The target is JST12_15005, a putative regulatory protein from Armatimonadota, and the sequence used here may represent just one of its domains. The site spans a helix, neighbouring strands and nearby loops, and the binder is a nanobody. All structures and binding effects described here come from prediction rather than measurement.

Target sequence: MSPILNVGFNNYVVTDKVVALVSSESAPMRRMVQILRKEGKVIDATQGRRTRSVLFTSGDGIVLSAISQETLAKRLTGGDNTVGESEEDEE

Starting nanobody: QVQLQESGGGLVQPGGSLRLSCIASGRTSSIILVGWFRQVPGKERTFVSGIIWANGNTYYVNSVKGRFTISRDRAKNTVYLQMNSLKPEDTAVYYCAADTTGDDEGYWGQGTQVTVSS

Modelled complex:
């Protein structure tokens, strides 16, 4: 398992700091992201694309990715972390 | 489906404490994240604190950090918010919300009123 996780656009998260990986679609999730962004607790790895995943870290910050939680979960569980075609833009 | 029921709200003096509870029922095994949100009239609901169901990792907004503590009891399917050093600006309706696997909507309770008044 790679010590780093590719979360899109050549952004990486240290794998063992990922606590949870959740879809960004729910209203509670969207409202939480809104306030945490205003507090400077968001690392936005989407490059302005639609957020598909929220990664919770062991600190008090979160990471936003345009890559689906399914794809990121496969990378975490030992799938191909180097799949090139989805690294920059999932849509 | 998941149902959420809040309790523990009430009227307290500034500096006082309250403990909110959120009991989950239904398909509780699908829960990933439980959070507390609050709403004052005329404004949208805003996040207060959250906890990751499986491992207990917690998150807080700056205005409550150090004063509020979120915790959970997985055996009772219950999440708590211990609110200490309460201030008038903490007055709001507090909602419990859950994010679950495979559901885009999330789930909300009906809310419990907290009033901090001299």
């Amino acid at each position: 398992m790679s010590p780093i996780l590719n979360v899109g656009f050549n952004n990486y998260v240290v794998t063992d700091k990922v606590v949870a990986l959740v879809s960004s679609e729910s209203a509670p999730m969207r409202r939480m992201v809104q306030i945490l962004r205003k507090e400077g607790k968001v690392i936005d790895a989407t490059q302005g694309r639609r957020t598909r995943s929220v990664l919770f870290t062991s600190g008090d910050g979160i990471v936003l990715s345009a890559i689906s939680q399914e794809t990121l979960a496969k990378r975490l569980t030992g799938g191909d972390n180097t799949v090139g075609e989805s690294e920059e833009d999932e849509e | 489906q998941v149902q959420l029921q809040e309790s523990g709200g009430g009227l307290v003096q500034p500096g006082g404490s309250l403990r909110l509870s959120c009991i989950a029922s239904g398909r509780t095994s699908s829960i990933i994240l439980v959070g507390w949100f609050r709403q004052v009239p005329g404004k949208e609901r805003t996040f207060v604190s959250g906890i990751i169901w499986a491992n207990g990792n917690t998150y807080y907004v700056n205005s409550v950090k150090g004063r509020f503590t979120i915790s959970r009891d997985r055996a009772k399917n219950t999440v708590y918010l211990q609110m200490n050093s309460l201030k008038p600006e903490d007055t709001a309706v507090y909602y419990c919300a859950a994010d679950t696997t495979g559901d885009d909507e999330g789930y909300w309770g009906q809310g419990t009123q907290v009033t901090v008044s001299s």

Residues are numbered sequentially along each chain, not by an antibody scheme. At the start, the nanobody's framework covers much of the target helix, including P28, R31, M32 and I35. Its CDR1 and CDR2 loops reach target strand residues such as A20, V22 and F56, while CDR3 lies by target E25, S26 and P28. Each mutant is built on the best design so far, called the template, and compared with it.

The first mutant, I52A, shortens a CDR2 isoleucine that rests against target A20 and F56. According to the prediction, it binds worse than the template. Alanine makes no steady contact, and the likely cost is lost hydrophobic packing on the strands. New contacts from binder N57 to the backbone of target G59 and from binder D99 to target M29 do not compensate, so I52 stays.

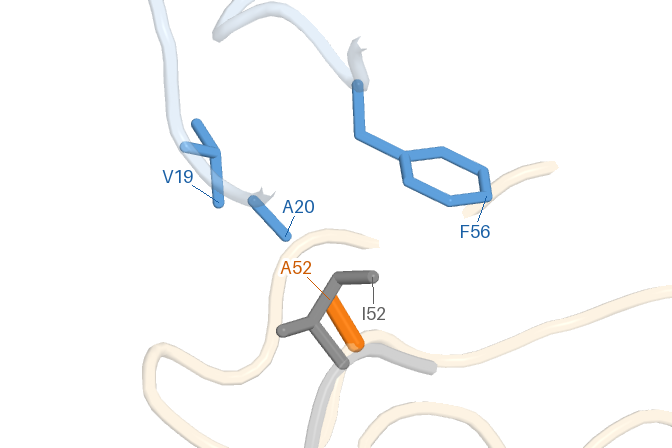
I52A is shown near target V19, A20 and F56, with the old side chain gray, the new one orange and target residues blue. Dashes in these pictures mark polar contacts in a single prediction; the text goes by what most predictions agree on, which may be fewer bonds.

N55T changes a CDR2 asparagine that only grazes target V19. The sequence containing it is predicted to bind more tightly, and it becomes the template. Threonine makes the same marginal contact, so the contacts do not explain the gain.

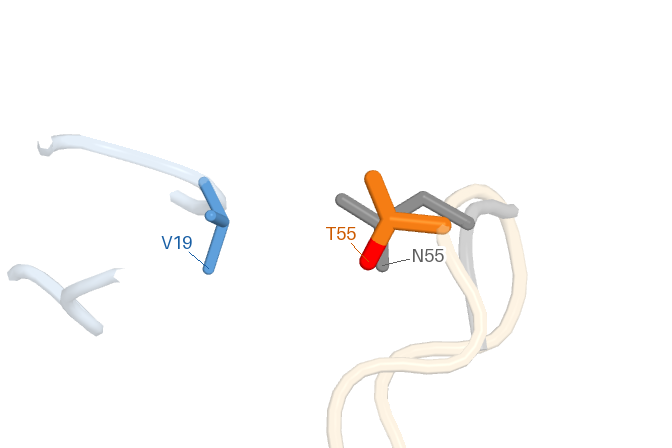
N55T is shown beside target V19.

Y59T replaces a CDR2 tyrosine that lies against target F56 and D60 and hydrogen-bonds to the backbone of target T57. In a word, the predicted binding is worse. Threonine touches target L36 instead, and binder V61 picks up target E39. Although threonine also has a hydroxyl, it is probably too short to stand in for tyrosine, which is retained.

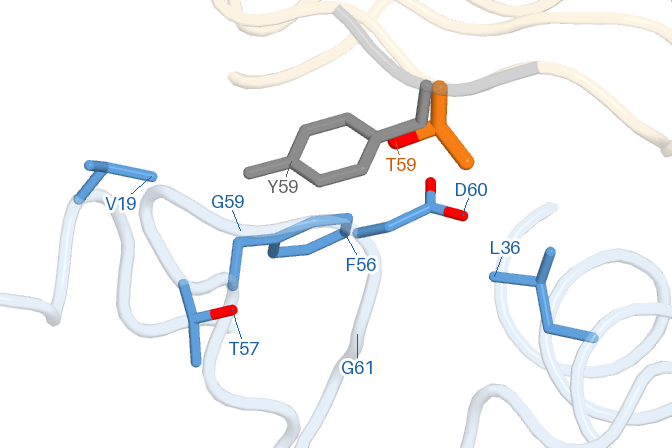
Y59T is shown with target L36, F56, T57 and D60.

D99R reverses the charge of a CDR3 aspartate that hydrogen-bonds to target S26 and touches target M29. For this binder, the substitution is expected to hinder binding severely, and it is dropped. The mutant cannot be placed on the target with confidence, so its contacts are unknown. One possibility is that a long, positive side chain cannot be accommodated near the start of the target helix.

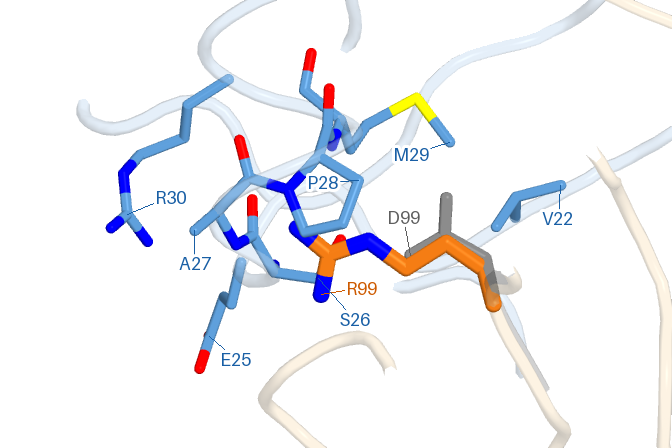
D99R is laid onto the earlier design's pose, near target V22, S26, P28 and M29.

L33F puts an aromatic ring in place of a CDR1 leucine that, in the current template, contacts target F56. On this prediction, it would make binding stronger. Phenylalanine keeps that contact and also reaches target M29 and M32. Flexible methionines pack well around rings, so the larger side chain probably fills this hydrophobic patch more completely. L33F joins N55T in the template.

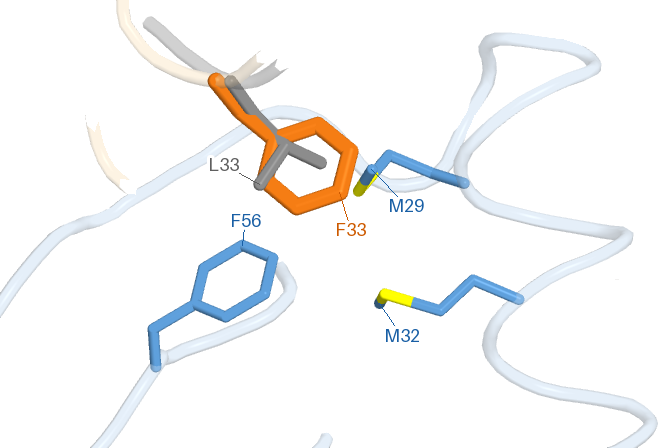
L33F is shown with target M29, M32 and F56.

Y59F removes only the hydroxyl from the tyrosine that meets target F56, D60 and the T57 backbone. The prediction has this mutant binding worse than the template, so it is set aside. The ring still sits against target F56 and D60, but the hydrogen bond is gone, which suggests that the hydroxyl matters in its own right. Other contacts shift too: binder R45 loses its backbone hydrogen bond to target R31, and binder I32 gains packing with target V22.

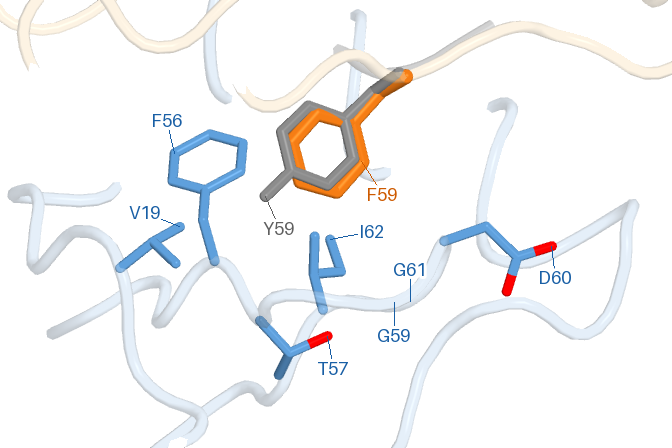
Y59F is shown with target F56, T57 and D60.

A97V enlarges a CDR3 alanine that sits against target P28. The resulting sequence is computed to bind more loosely, and alanine stays. Valine still touches the proline and binder I32 gains target V22, but binder R45 loses hold of target R31, and the backbone hydrogen bond between binder D104 and target S26 disappears. The extra bulk may wedge the neighbouring surfaces apart.

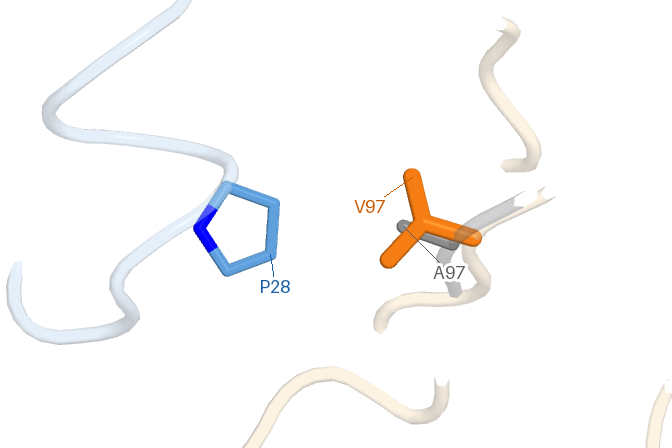
A97V is shown beside target P28.

E105S removes the charge from a CDR3 glutamate that lightly brushes target S26, A27 and P28. The one-word summary of this prediction is neutral. Serine skims only target S26, and the position seems too peripheral for this exchange to matter. The template keeps E105.

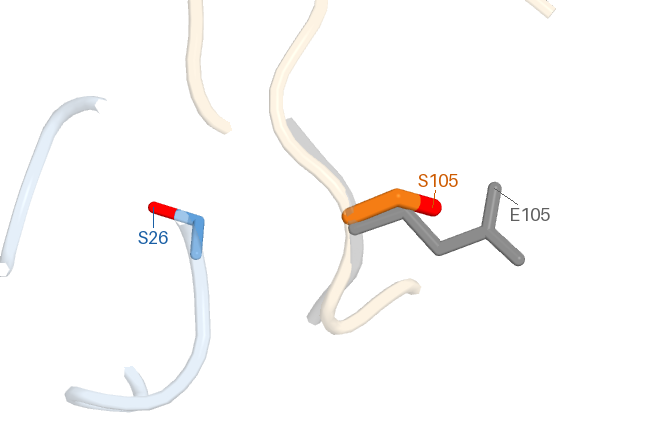
E105S is shown beside target S26.

Y59I puts a branched aliphatic side chain where tyrosine contacts target F56, D60 and the T57 backbone. In the model, this greatly hinders binding, and it is not kept. Isoleucine touches target L36 and F56 but loses both D60 and the hydrogen bond. Framework contacts also rearrange: binder R45 leaves target R31, binder V61 trades target I35 for E39, and binder T46 meets target I35. Hydrophobicity alone appears insufficient at this position.

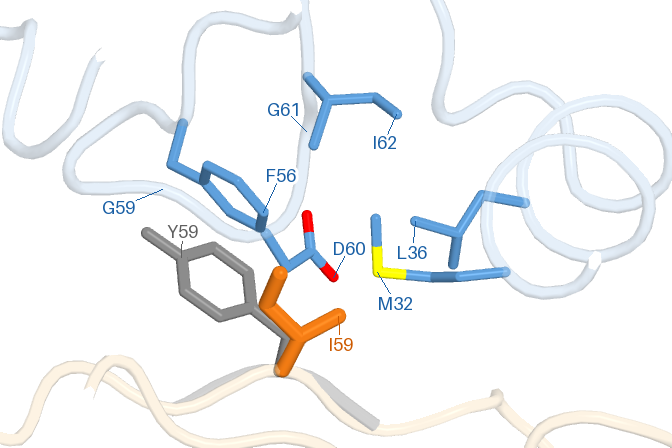
Y59I is shown with target M32, L36, F56 and D60.

F33Y adds a hydroxyl to the CDR1 ring lying among target M29, M32 and F56. By this prediction, binding would be no different. Tyrosine keeps the same partners, suggesting that the ring does the work and the hydroxyl is simply tolerated. F33 remains in the template.

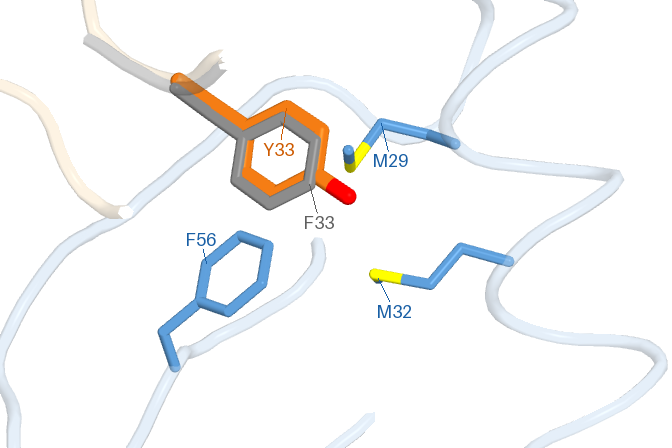
F33Y is shown with target M29, M32 and F56.

Y59L substitutes leucine for the tyrosine that bonds to the target T57 backbone and leans on target F56 and D60. According to the prediction, this mutant binds far worse than the template, which is unchanged. Leucine retains only target F56, while binder R45 loses its hydrogen bond to target R31 and binder W108 loses target A27. Every replacement tried for Y59 lacks the bond to T57, a plausible shared cost, though that does not explain why leucine and isoleucine suffer larger setbacks than threonine.

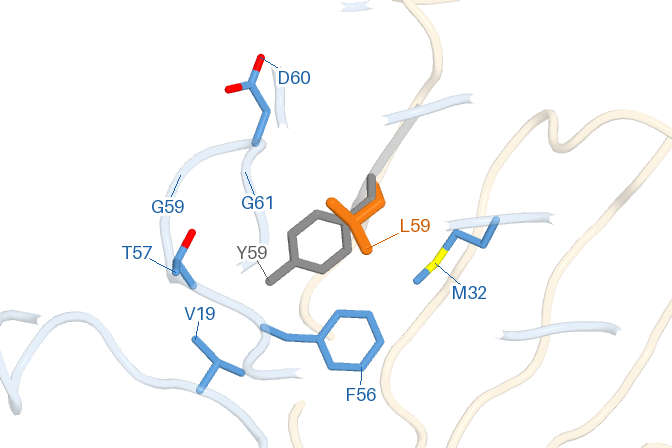
Y59L is shown with target M32, F56, T57 and D60.

D104K reverses the charge of a CDR3 aspartate that lies against the similarly negative target E25 and shares a backbone hydrogen bond with target S26. The sequence is predicted to bind about as tightly as before, and D104 stays. Lysine forms a salt bridge with target E25, but the backbone bond is absent. The changes may offset each other, or the salt bridge may be worth little because water competes for both charges.

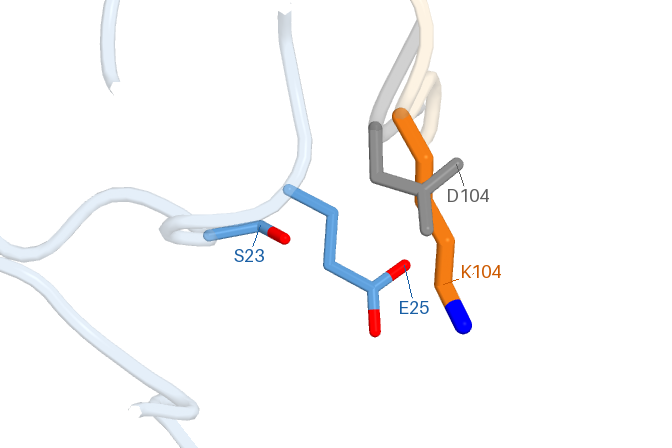
D104K is shown with target S23 and E25.

I32M gives a more flexible side chain to a CDR1 position that, in this template, only skims target A20, L21 and V22. In a word, the computed effect is neutral. The new methionine brushes target L21 and V22, apparently adding no useful packing, and binder R45 loses its contacts with target R31. The substitution is not carried forward.

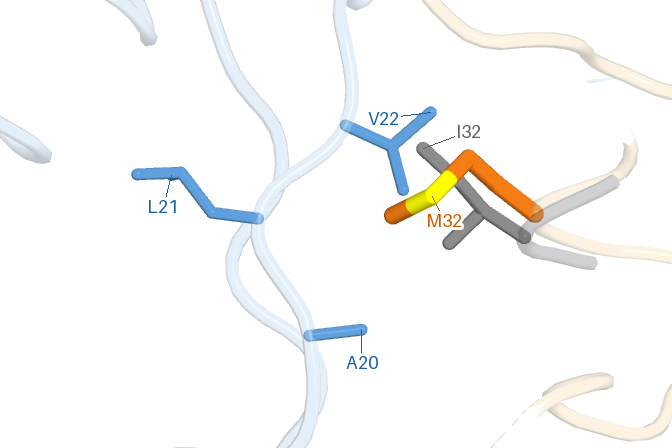
I32M is shown with target A20, L21 and V22.

D99A trims the CDR3 aspartate that now contacts target V22 and M29 and hydrogen-bonds to target S26. For this binder, it is predicted to help binding, and it enters the template. Alanine keeps only target M29, while binder I32 settles against target V22 and binder R45 loses target R31. Holding a charge beside hydrophobic residues may cost more than the hydrogen bond repays. Read alongside D99R, this points to a preference for something small and uncharged.

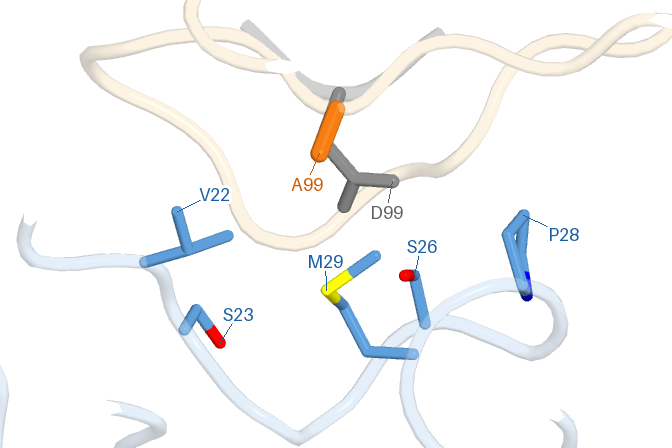
D99A is shown with target V22, S26 and M29.

I32F introduces a ring at the CDR1 isoleucine now resting on target V22. On this prediction, binding would be weaker, so isoleucine stays. Phenylalanine reaches target S24 and M29 as well as V22, binder R45 regains its hydrogen bond to target R31, and binder D104 switches its hydrogen bond from target S23 to the E25 backbone. The contacts do not readily explain the loss, though fitting the ring in may strain the nearby loops.

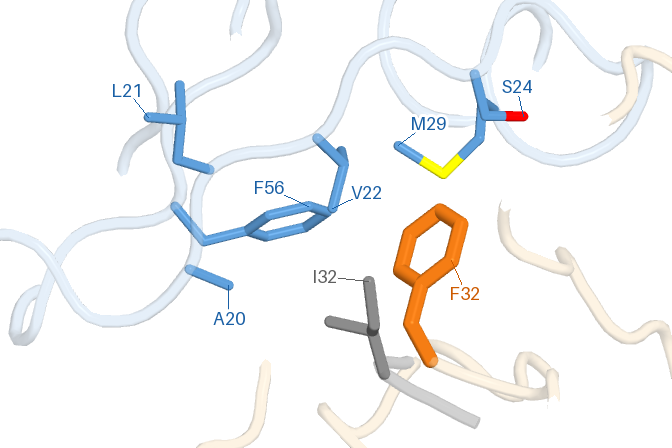
I32F is shown with target V22, S24, M29 and F56.

I32R exchanges the same isoleucine, in contact with target V22, for a long, positive side chain. The prediction puts its binding below the template's, and it is discarded. Arginine hardly reaches the valine, and binder D104 ends up close to the like charge of target E25. A charged group is probably a poor substitute for compact hydrophobic packing here.

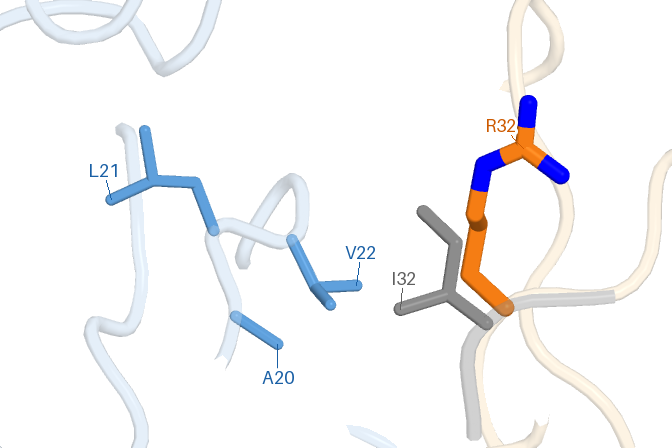
I32R is shown with target A20, L21 and V22.

The best design overall is L33F+N55T+D99A. It is predicted to bind far better than the starting nanobody, and its interface is modelled with confidence.

Final sequence: QVQLQESGGGLVQPGGSLRLSCIASGRTSSIIFVGWFRQVPGKERTFVSGIIWATGNTYYVNSVKGRFTISRDRAKNTVYLQMNSLKPEDTAVYYCAAATTGDDEGYWGQGTQVTVSS

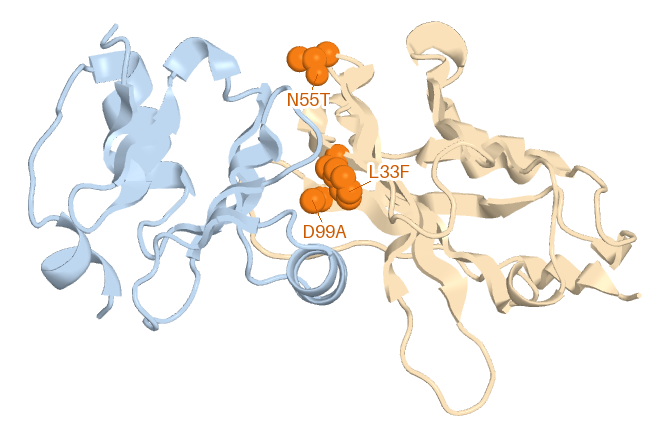
The final complex is shown with the target pale blue, the binder pale orange and the side chains that differ from the start as orange spheres.

The predictions favor a binder that surrounds target F56 with well-fitted side chains. On the nanobody, that means an aromatic ring at position 33 that also reaches target M29 and M32, isoleucine's hydrophobic bulk at 52, and tyrosine at 59, with both its ring and its bond to the target T57 backbone. They also favor alanine at binder positions 97 and 99, against target P28 and M29, an aliphatic residue such as isoleucine at 32, and, for unclear reasons, threonine at 55.

The framework supplies much of the remaining modelled interface, although no substitution tests it. Binder F37, F47 and W108 cover the target helix, while binder E44 and K65 form salt bridges with target R31 and D60, respectively. The changes to avoid in the binder, on these predictions, are replacing Y59, cutting I52 down to alanine, adding bulk at 97, and placing arginine at 99 or phenylalanine or arginine at 32.